Changes to a minibinder against a pseudouridine kinase domain protein

The target was a pseudouridine kinase domain protein from Enterobacteriaceae.

Target sequence: MREKDYVVIIGSANIDVAGYSHESLNYADSNPGKIKFTPGGVGRNIAQNLALLGNKAWLLSAVGSDFYGQSLLTQTNQSGVYVDKCLIVPGENTSSYLSLLDNTGEMLVAINDR

Starting binder sequence: KIYEFDLIDVDTGDIIETVIVLVVSDDDDDDEYNRRLMSALEELIREEADDDDDADDDDDGKRRFRFRLRPLDD

The predicted pose of the binder on its target:
Amino acid sequence: MREKDYVVIIGSANIDVAGYSHESLNYADSNPGKIKFTPGGVGRNIAQNLALLGNKAWLLSAVGSDFYGQSLLTQTNQSGVYVDKCLIVPGENTSSYLSLLDNTGEMLVAINDR
Amino acid sequence: KIYEFDLIDVDTGDIIETVIVLVVSDDDDDDEYNRRLMSALEELIREEADDDDDADDDDDGKRRFRFRLRPLDD
């Protein structure tokens, strides 16, 4: 609440990509479903929650110079988090977490590209 | 981990500003990454401390600052 009080969160920011199959997964095949892209990262999530609670919060993290990095920062800023000091790393991809879920919602496999 | 990050006037020893910093570590092996983030943190705090109408201080002020990181004991 104080006009000069703010908090800084130093932590991760990544993009979570989840694939949901409509039916039971067929290995080594195309499975109709939905793919959802969600901003993630424990540091980013904490900063977002603090901002939503009315605190002035800065996120210090690193993202790639790709489209996902920009989208991640833009969406995080839309929640009220200050992102201007995040590092944008040239030539690198933003960290991502890819998960495949079956039609019951159970995660079968994930790939962590950090 | 929660830390207090102090901006200290070198000449007087006064604490100009204290900022709460939450560090959520994923990987302890990346020293360059940590160094770049710490540099960005220092720049951010310095800029926010000078952000008011600080026209008098920026030049001739020759105010010298240093930073001190302390674990928050709560």
């Amino acid at each position: 609440m104080r006009e000069k009080d703010y908090v800084v969160i130093i932590g991760s920011a990544n993009i979570d990509v989840a694939g949901y199959s409509h039916e039971s997964l067929n290995y080594a095949d195309s499975n109709p479903g939905k793919i959802k892209f969600t901003p993630g990262g424990v540091g980013r999530n904490i900063a977002q929650n603090l901002a939503l609670l009315g605190n002035k919060a800065w996120l210090l993290s690193a993202v790639g110079s790709d489209f996902y990095g920009q989208s991640l920062l833009t969406q995080t800023n839309q929640s009220g988090v200050y992102v201007d000091k995040c590092l944008i790393v040239p030539g690198e991809n933003t960290s991502s977490y890819l998960s495949l879920l079956d039609n019951t919602g159970e995660m079968l496999v994930a790939i962590n590209d950090r | 981990k929660i830390y207090e990050f102090d901006l200290i006037d070198v000449d007087t020893g006064d604490i100009i500003e204290t900022v709460i910093v939450l560090v959520v570590s994923d990987d302890d092996d990346d020293d360059e990454y940590n160094r770049r983030l710490m540099s960005a943190l220092e720049e951010l705090i310095r800029e926010e401390a000078d952000d008011d109408d600080d026209a008098d201080d920026d030049d001739d002020g020759k105010r010298r600052f240093r930073f001190r990181l302390r674990p928050l004991d709560d």

All structures and effects on binding were computed, not measured, and may be mistaken.

1. Introduced into the starting design, E48A produced a predicted loss in binding. E48, on the binder's helix, had rested against target Y6 and W58 and formed a salt bridge with target K56. Alanine has neither that reach nor that charge, which may explain why the variant could not be placed reliably on the target. E48 was kept.

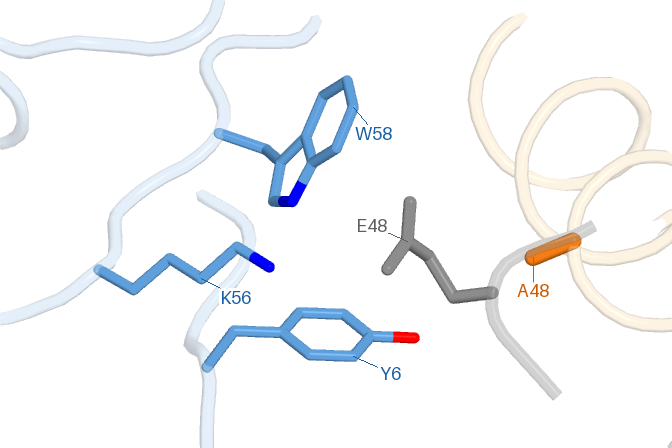
E48A laid onto the earlier design's pose, with the old side chain gray, the new one orange and target Y6, K56 and W58 blue. In every panel, a dashed line is a polar contact in that particular model; the text follows the consensus of the predictions, so the two can differ.

2. Bearing V19R, I20L and I45Y, the binder was predicted to bind far less strongly. On its second strand, V19 had packed against target Y6, while I20 touched target V7 and paired backbones with target V8. Helix residue I45 had only grazed target Y6. No convincing complex emerged, perhaps because charge and bulk crowded that ring, and the changes were dropped.

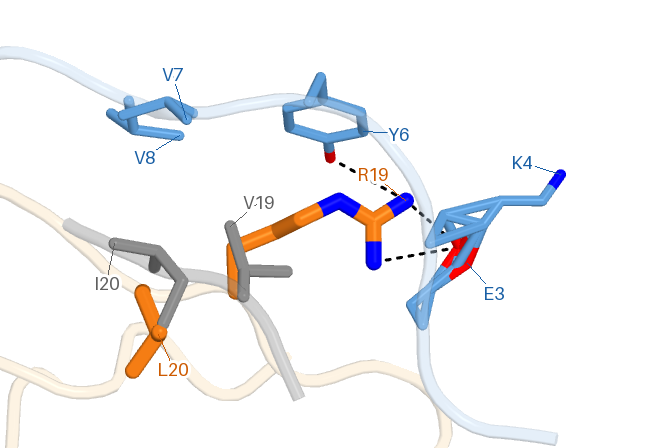
V19R and I20L near target Y6, V7 and V8.

3. Once I20L, Y33R and L37Y were introduced, the modelled interaction strengthened. L20 did what isoleucine had done. On the helix, R33 still lay against target A62 and added a salt bridge to target E92. Y37 kept leucine's contacts with target I10, L60, S61 and L87 and also hydrogen-bonded to the backbone of target A62. Adding polar bonds without sacrificing packing probably helped, and all three changes were carried forward.

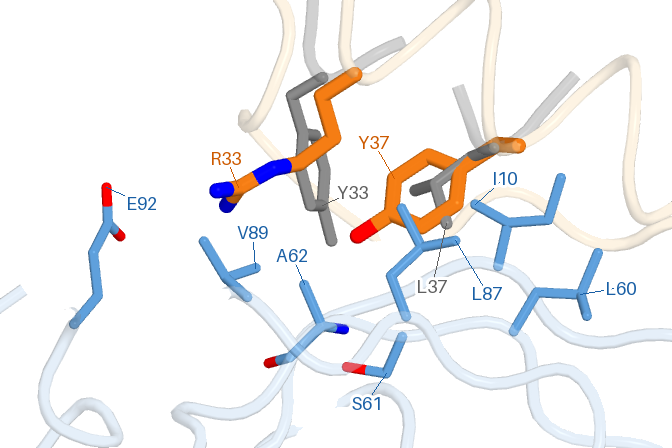
L37Y and Y33R with target I10, L60, A62, L87 and E92.

4. Carrying A40Q, L41R and D51P, all in the helix, the binder was expected to be far weaker than the best design so far. L41 had sat against target V8 and L60, a nonpolar patch that presumably could not accommodate a charge. The binder docked differently, with R41 against target I46 and L50. Q40 found no lasting partner, and P51, a likely helix breaker, lost the aspartate's contact with target R2.

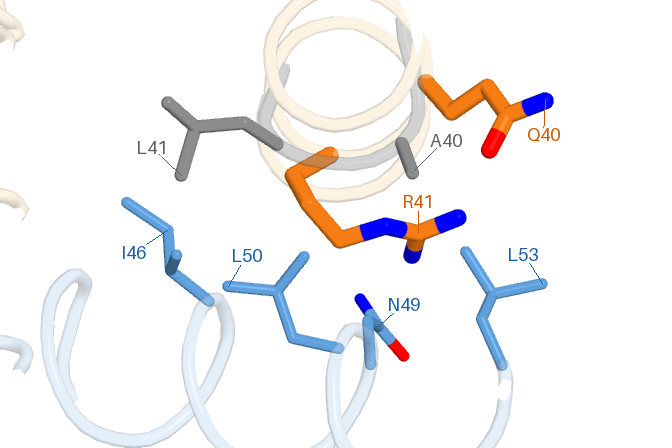
L41R and A40Q with target I46, L50 and L53, the earlier binder overlaid on the variant's pose.

5. Made in the best design so far, V24Y, A40K and E47R lowered predicted binding. V24, just past the strand, had bonded to the backbone of target I10 and touched target V42 and I46. In the variant's altered pose, Y24 paired with target Y6 instead, and neither K40 nor R47 held a contact. E47 had formed a salt bridge with target K85, so positive charges there may have been repelled.

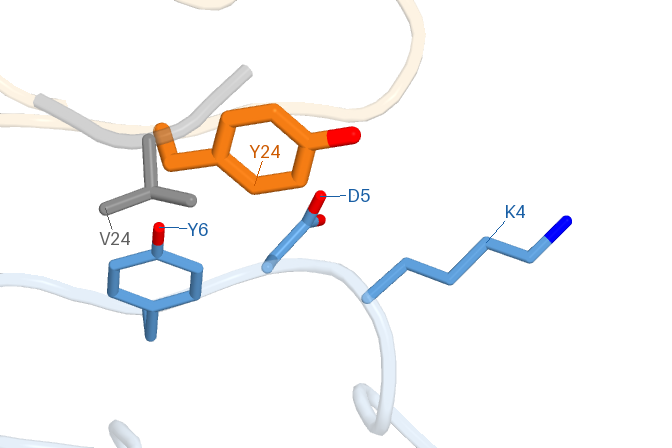
V24Y with target K4, D5 and Y6, the earlier binder overlaid on the variant's pose.

6. With R36V, L44W and I45L in its helix, the binder bound with about the same computed strength. W44 kept leucine's contacts with target W58 and K85 and reached target V8, but the shorter V36 nearly let go of target L87, and L45 only brushed target Y6. Elsewhere, new hydrogen bonds to target Y6 and S12 may have offset losses such as binder E43's salt bridge. The changes were not kept.

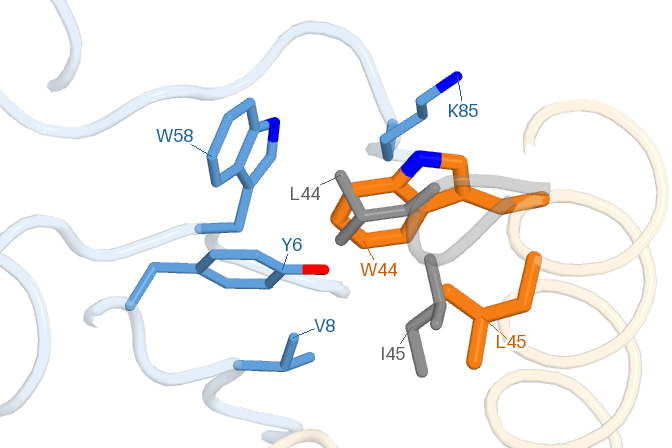
L44W and I45L beside target Y6, V8, W58 and K85.

7. After V24S alone was introduced, the predicted interaction persisted essentially unaltered. Serine preserved the backbone bond to target I10 and exchanged valine's packing against target V42 and I46 for a hydrogen bond to the backbone of target G43. It looked like an even trade, and valine stayed.

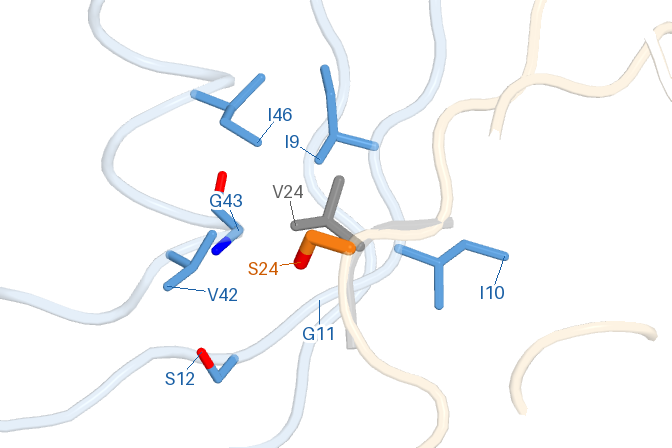
V24S among target I10, V42, G43 and I46.

8. Carrying L44I, the binder was predicted to be stronger than the best design so far. Leucine had touched target W58 and K85, whereas isoleucine also met target Y6, V8 and L60. The two are the same size, so branching nearer the backbone probably fitted this largely hydrophobic surface better. Binder A40 took over from L41 against target L60, and binder E48 gained a hydrogen bond to target W58. The change was kept.

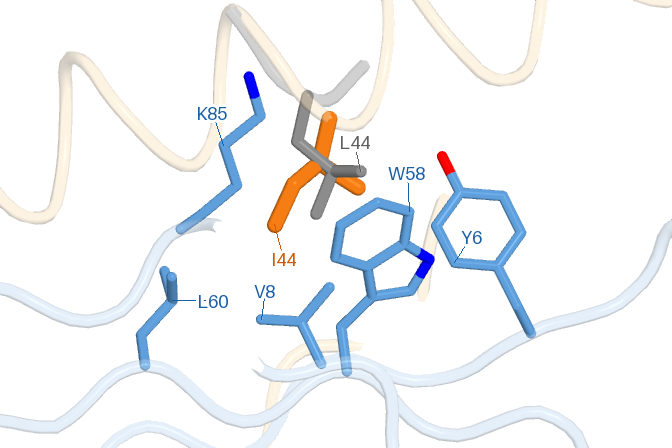
L44I with target Y6, V8, W58, L60 and K85.

9. Added to that design, L22K, L41R and E43D caused a large loss in predicted binding. L22 had paired with the target strand while its side chain lay against target I9 and I46. L41 had covered target V8, and E43 had bridged to target K85. No dependable pose remained, plausibly because two hydrophobic contacts now required burying a charge.

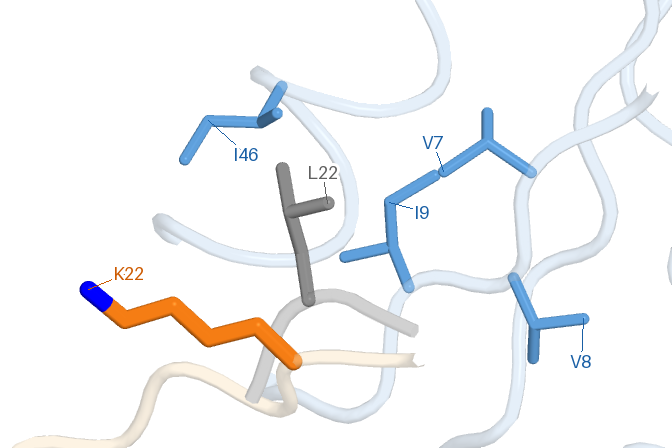
L22K laid onto the earlier design's pose, near target V7, V8, I9 and I46.

10. Bearing V21L, Y37L and E43D, the binder bound far less strongly in the prediction. L21 touched target V8 as well as I10, but L37 lost target I10 and S61 and the hydrogen bond to target A62. The shorter D43 still touched target K85 without forming the salt bridge. Those losses probably mattered, although the three changes could not be separated.

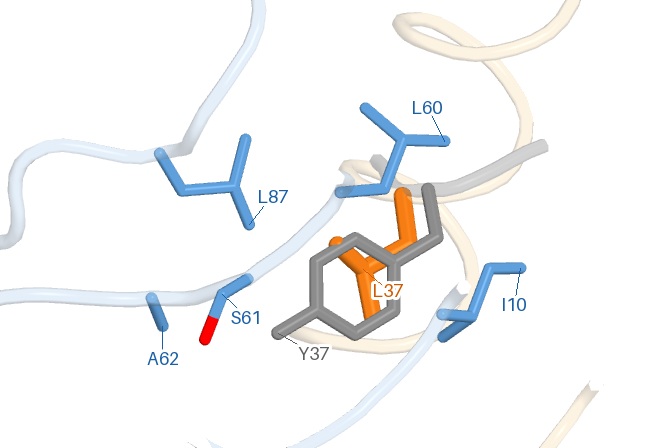
Y37L with target I10, L60, S61, A62 and L87.

11. Once V21A was made, the modelled interaction weakened sharply. From the middle of the binder's strand, valine had packed against target I10, whereas alanine merely skimmed target V8. So large a cost for two methyl groups suggested that backbone pairing needed hydrophobic packing beside it.

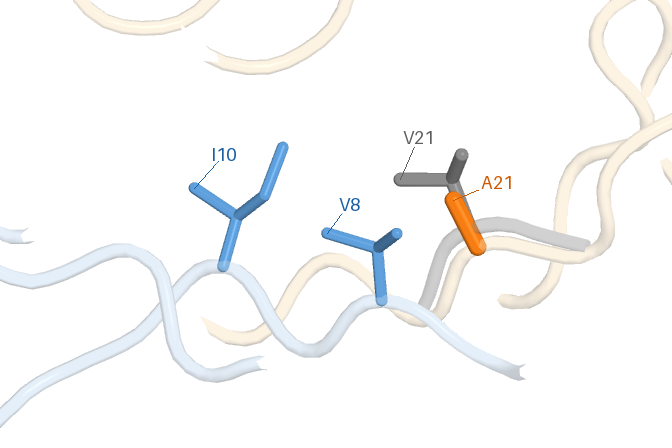
V21A beside target V8 and I10.

12. With V19F, L22Y and E43G, the binder was expected to be much weaker than the best design so far. It had no trustworthy placement on the target. Aromatic rings may have been too bulky where V19 had met target Y6 and L22 had met target I9 and I46. Glycine also removed the acid that paired with target K85 and could have loosened the helix.

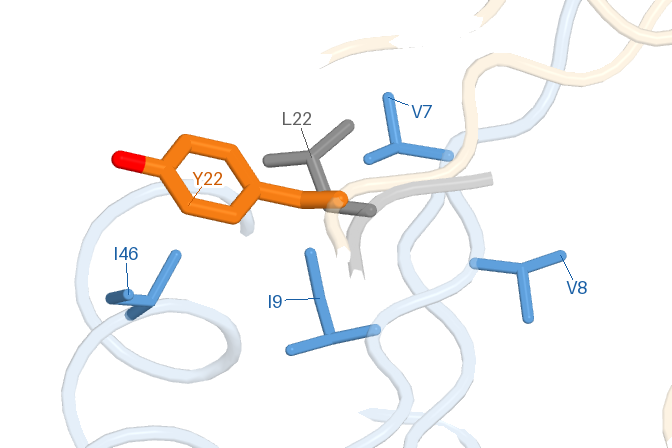
L22Y near target V7, V8, I9 and I46.

13. Introduced together, V19T, V23Y and Y37E reduced predicted binding. The binder settled elsewhere: position 19 moved from target Y6 to I46, and position 23 from target I10 to V7. E37 lay against target L50 and L53 and hydrogen-bonded to target N55. Glutamate probably suited tyrosine's mostly nonpolar site poorly, though the strand changes may have contributed.

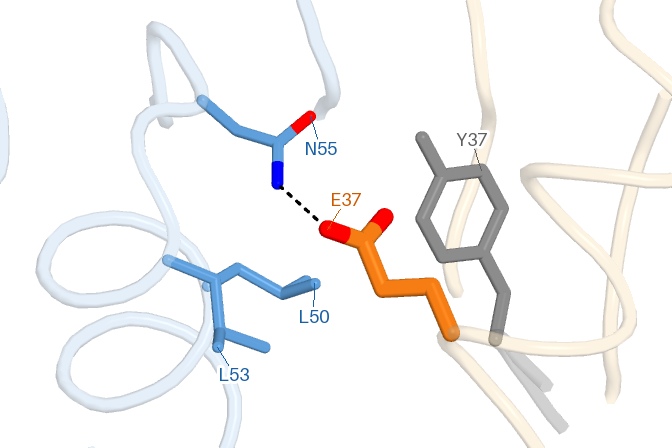
Y37E with target L50, L53 and N55, the earlier binder overlaid on the variant's pose.

14. Bearing L22I, V24S and E48I, the binder was computed to bind more strongly. I22 kept the backbone bonds to target V8 and I10 but packed against target V7 instead of I9 and I46. S24 held only its backbone bond to target I10. I48 gave up glutamate's polar bonds to target K56 and W58 and lay against target Y6 and W58, whose rings should suit a nonpolar side chain. Binder L20 gained a backbone bond to target Y6, while binder I44 lost target Y6 and L60. V24S alone had been neutral, hinting that the gain involved the other changes. All three were kept.

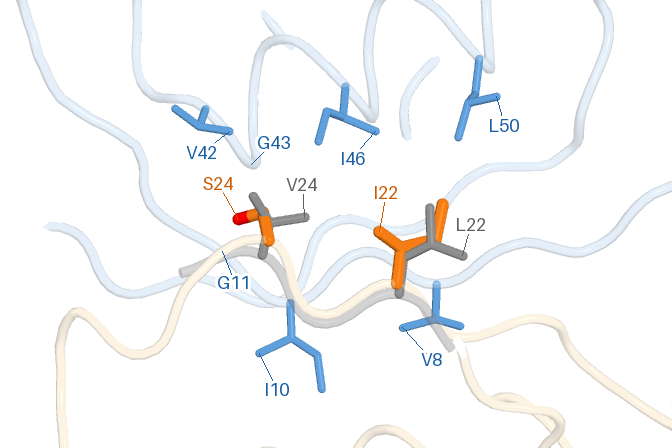
L22I and V24S with target V8, I10, V42 and I46.

15. Once V10R, D14R and D28E were introduced, the predicted interaction stayed much the same. All three sat in binder loops and had no persistent contact with the target before or after, which probably explained why even a charge reversal was tolerated. None was adopted.

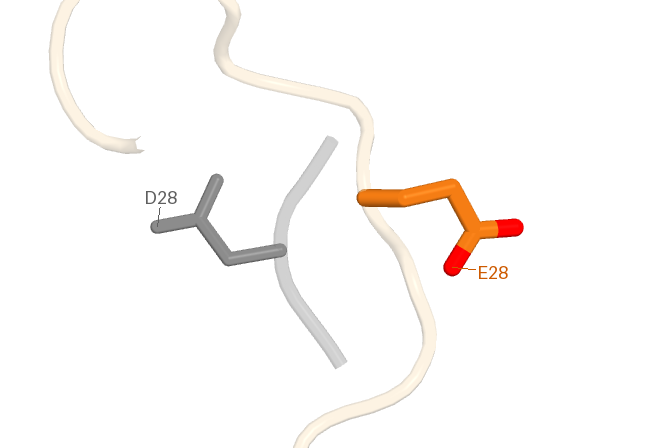
D28E, with the earlier binder overlaid on the variant's pose and no target residue close enough to draw.

16. Carrying D56L, the binder was predicted to be little different from the best design so far. Neither side chain engaged the target from this loop, so the added hydrophobic surface apparently had nothing to cover. D56 stayed.

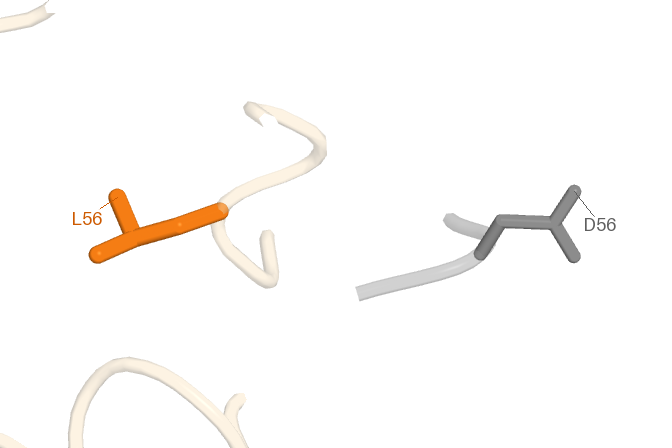
D56L, with the earlier binder overlaid on the variant's pose and no target residue within drawing range.

The best design overall was variant 14, which combined I20L, L22I, V24S, Y33R, L37Y, L44I and E48I. It was predicted to bind far better than the starting design, through a confidently modelled interface.

Final binder sequence: KIYEFDLIDVDTGDIIETVLVIVSSDDDDDDERNRRYMSALEEIIREIADDDDDADDDDDGKRRFRFRLRPLDD

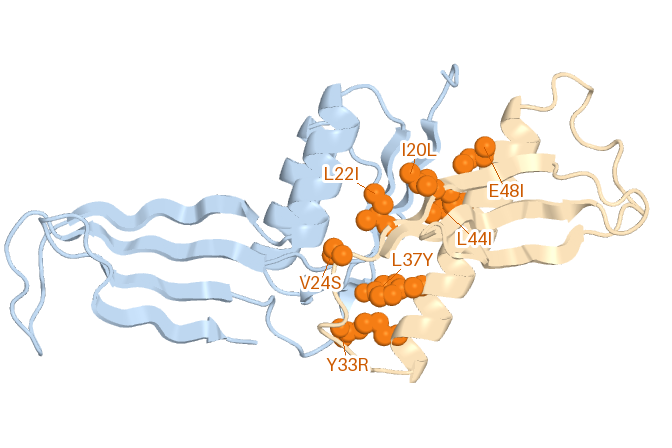
The final complex, with the target pale blue, the binder pale orange and side chains that differ from the start as orange spheres.

The predictions favored a binder whose residues 19 to 24 ran along target Y6 to I10, held by backbone hydrogen bonds and medium-sized aliphatic side chains. Valine at binder position 21 had the clearest support, leucine or isoleucine suited 22, and 24 accepted valine or serine. On the helix, they favored isoleucine at 44, against target V8 and W58. Combined changes also pointed to tyrosine at 37, packing near target I10 and L60 while bonding to the backbone of target A62, along with leucine at 41, isoleucine at 48 against target Y6 and W58, and glutamates at 43 and 47 facing target K85.

They disfavored trimming binder position 21 or 48 to alanine. On the less direct evidence of grouped changes, they also argued against charges at 19, 22, 37 or 41, aromatic rings along the pairing segment, and positive residues facing target K85. Changes in loops away from the target offered no predicted benefit.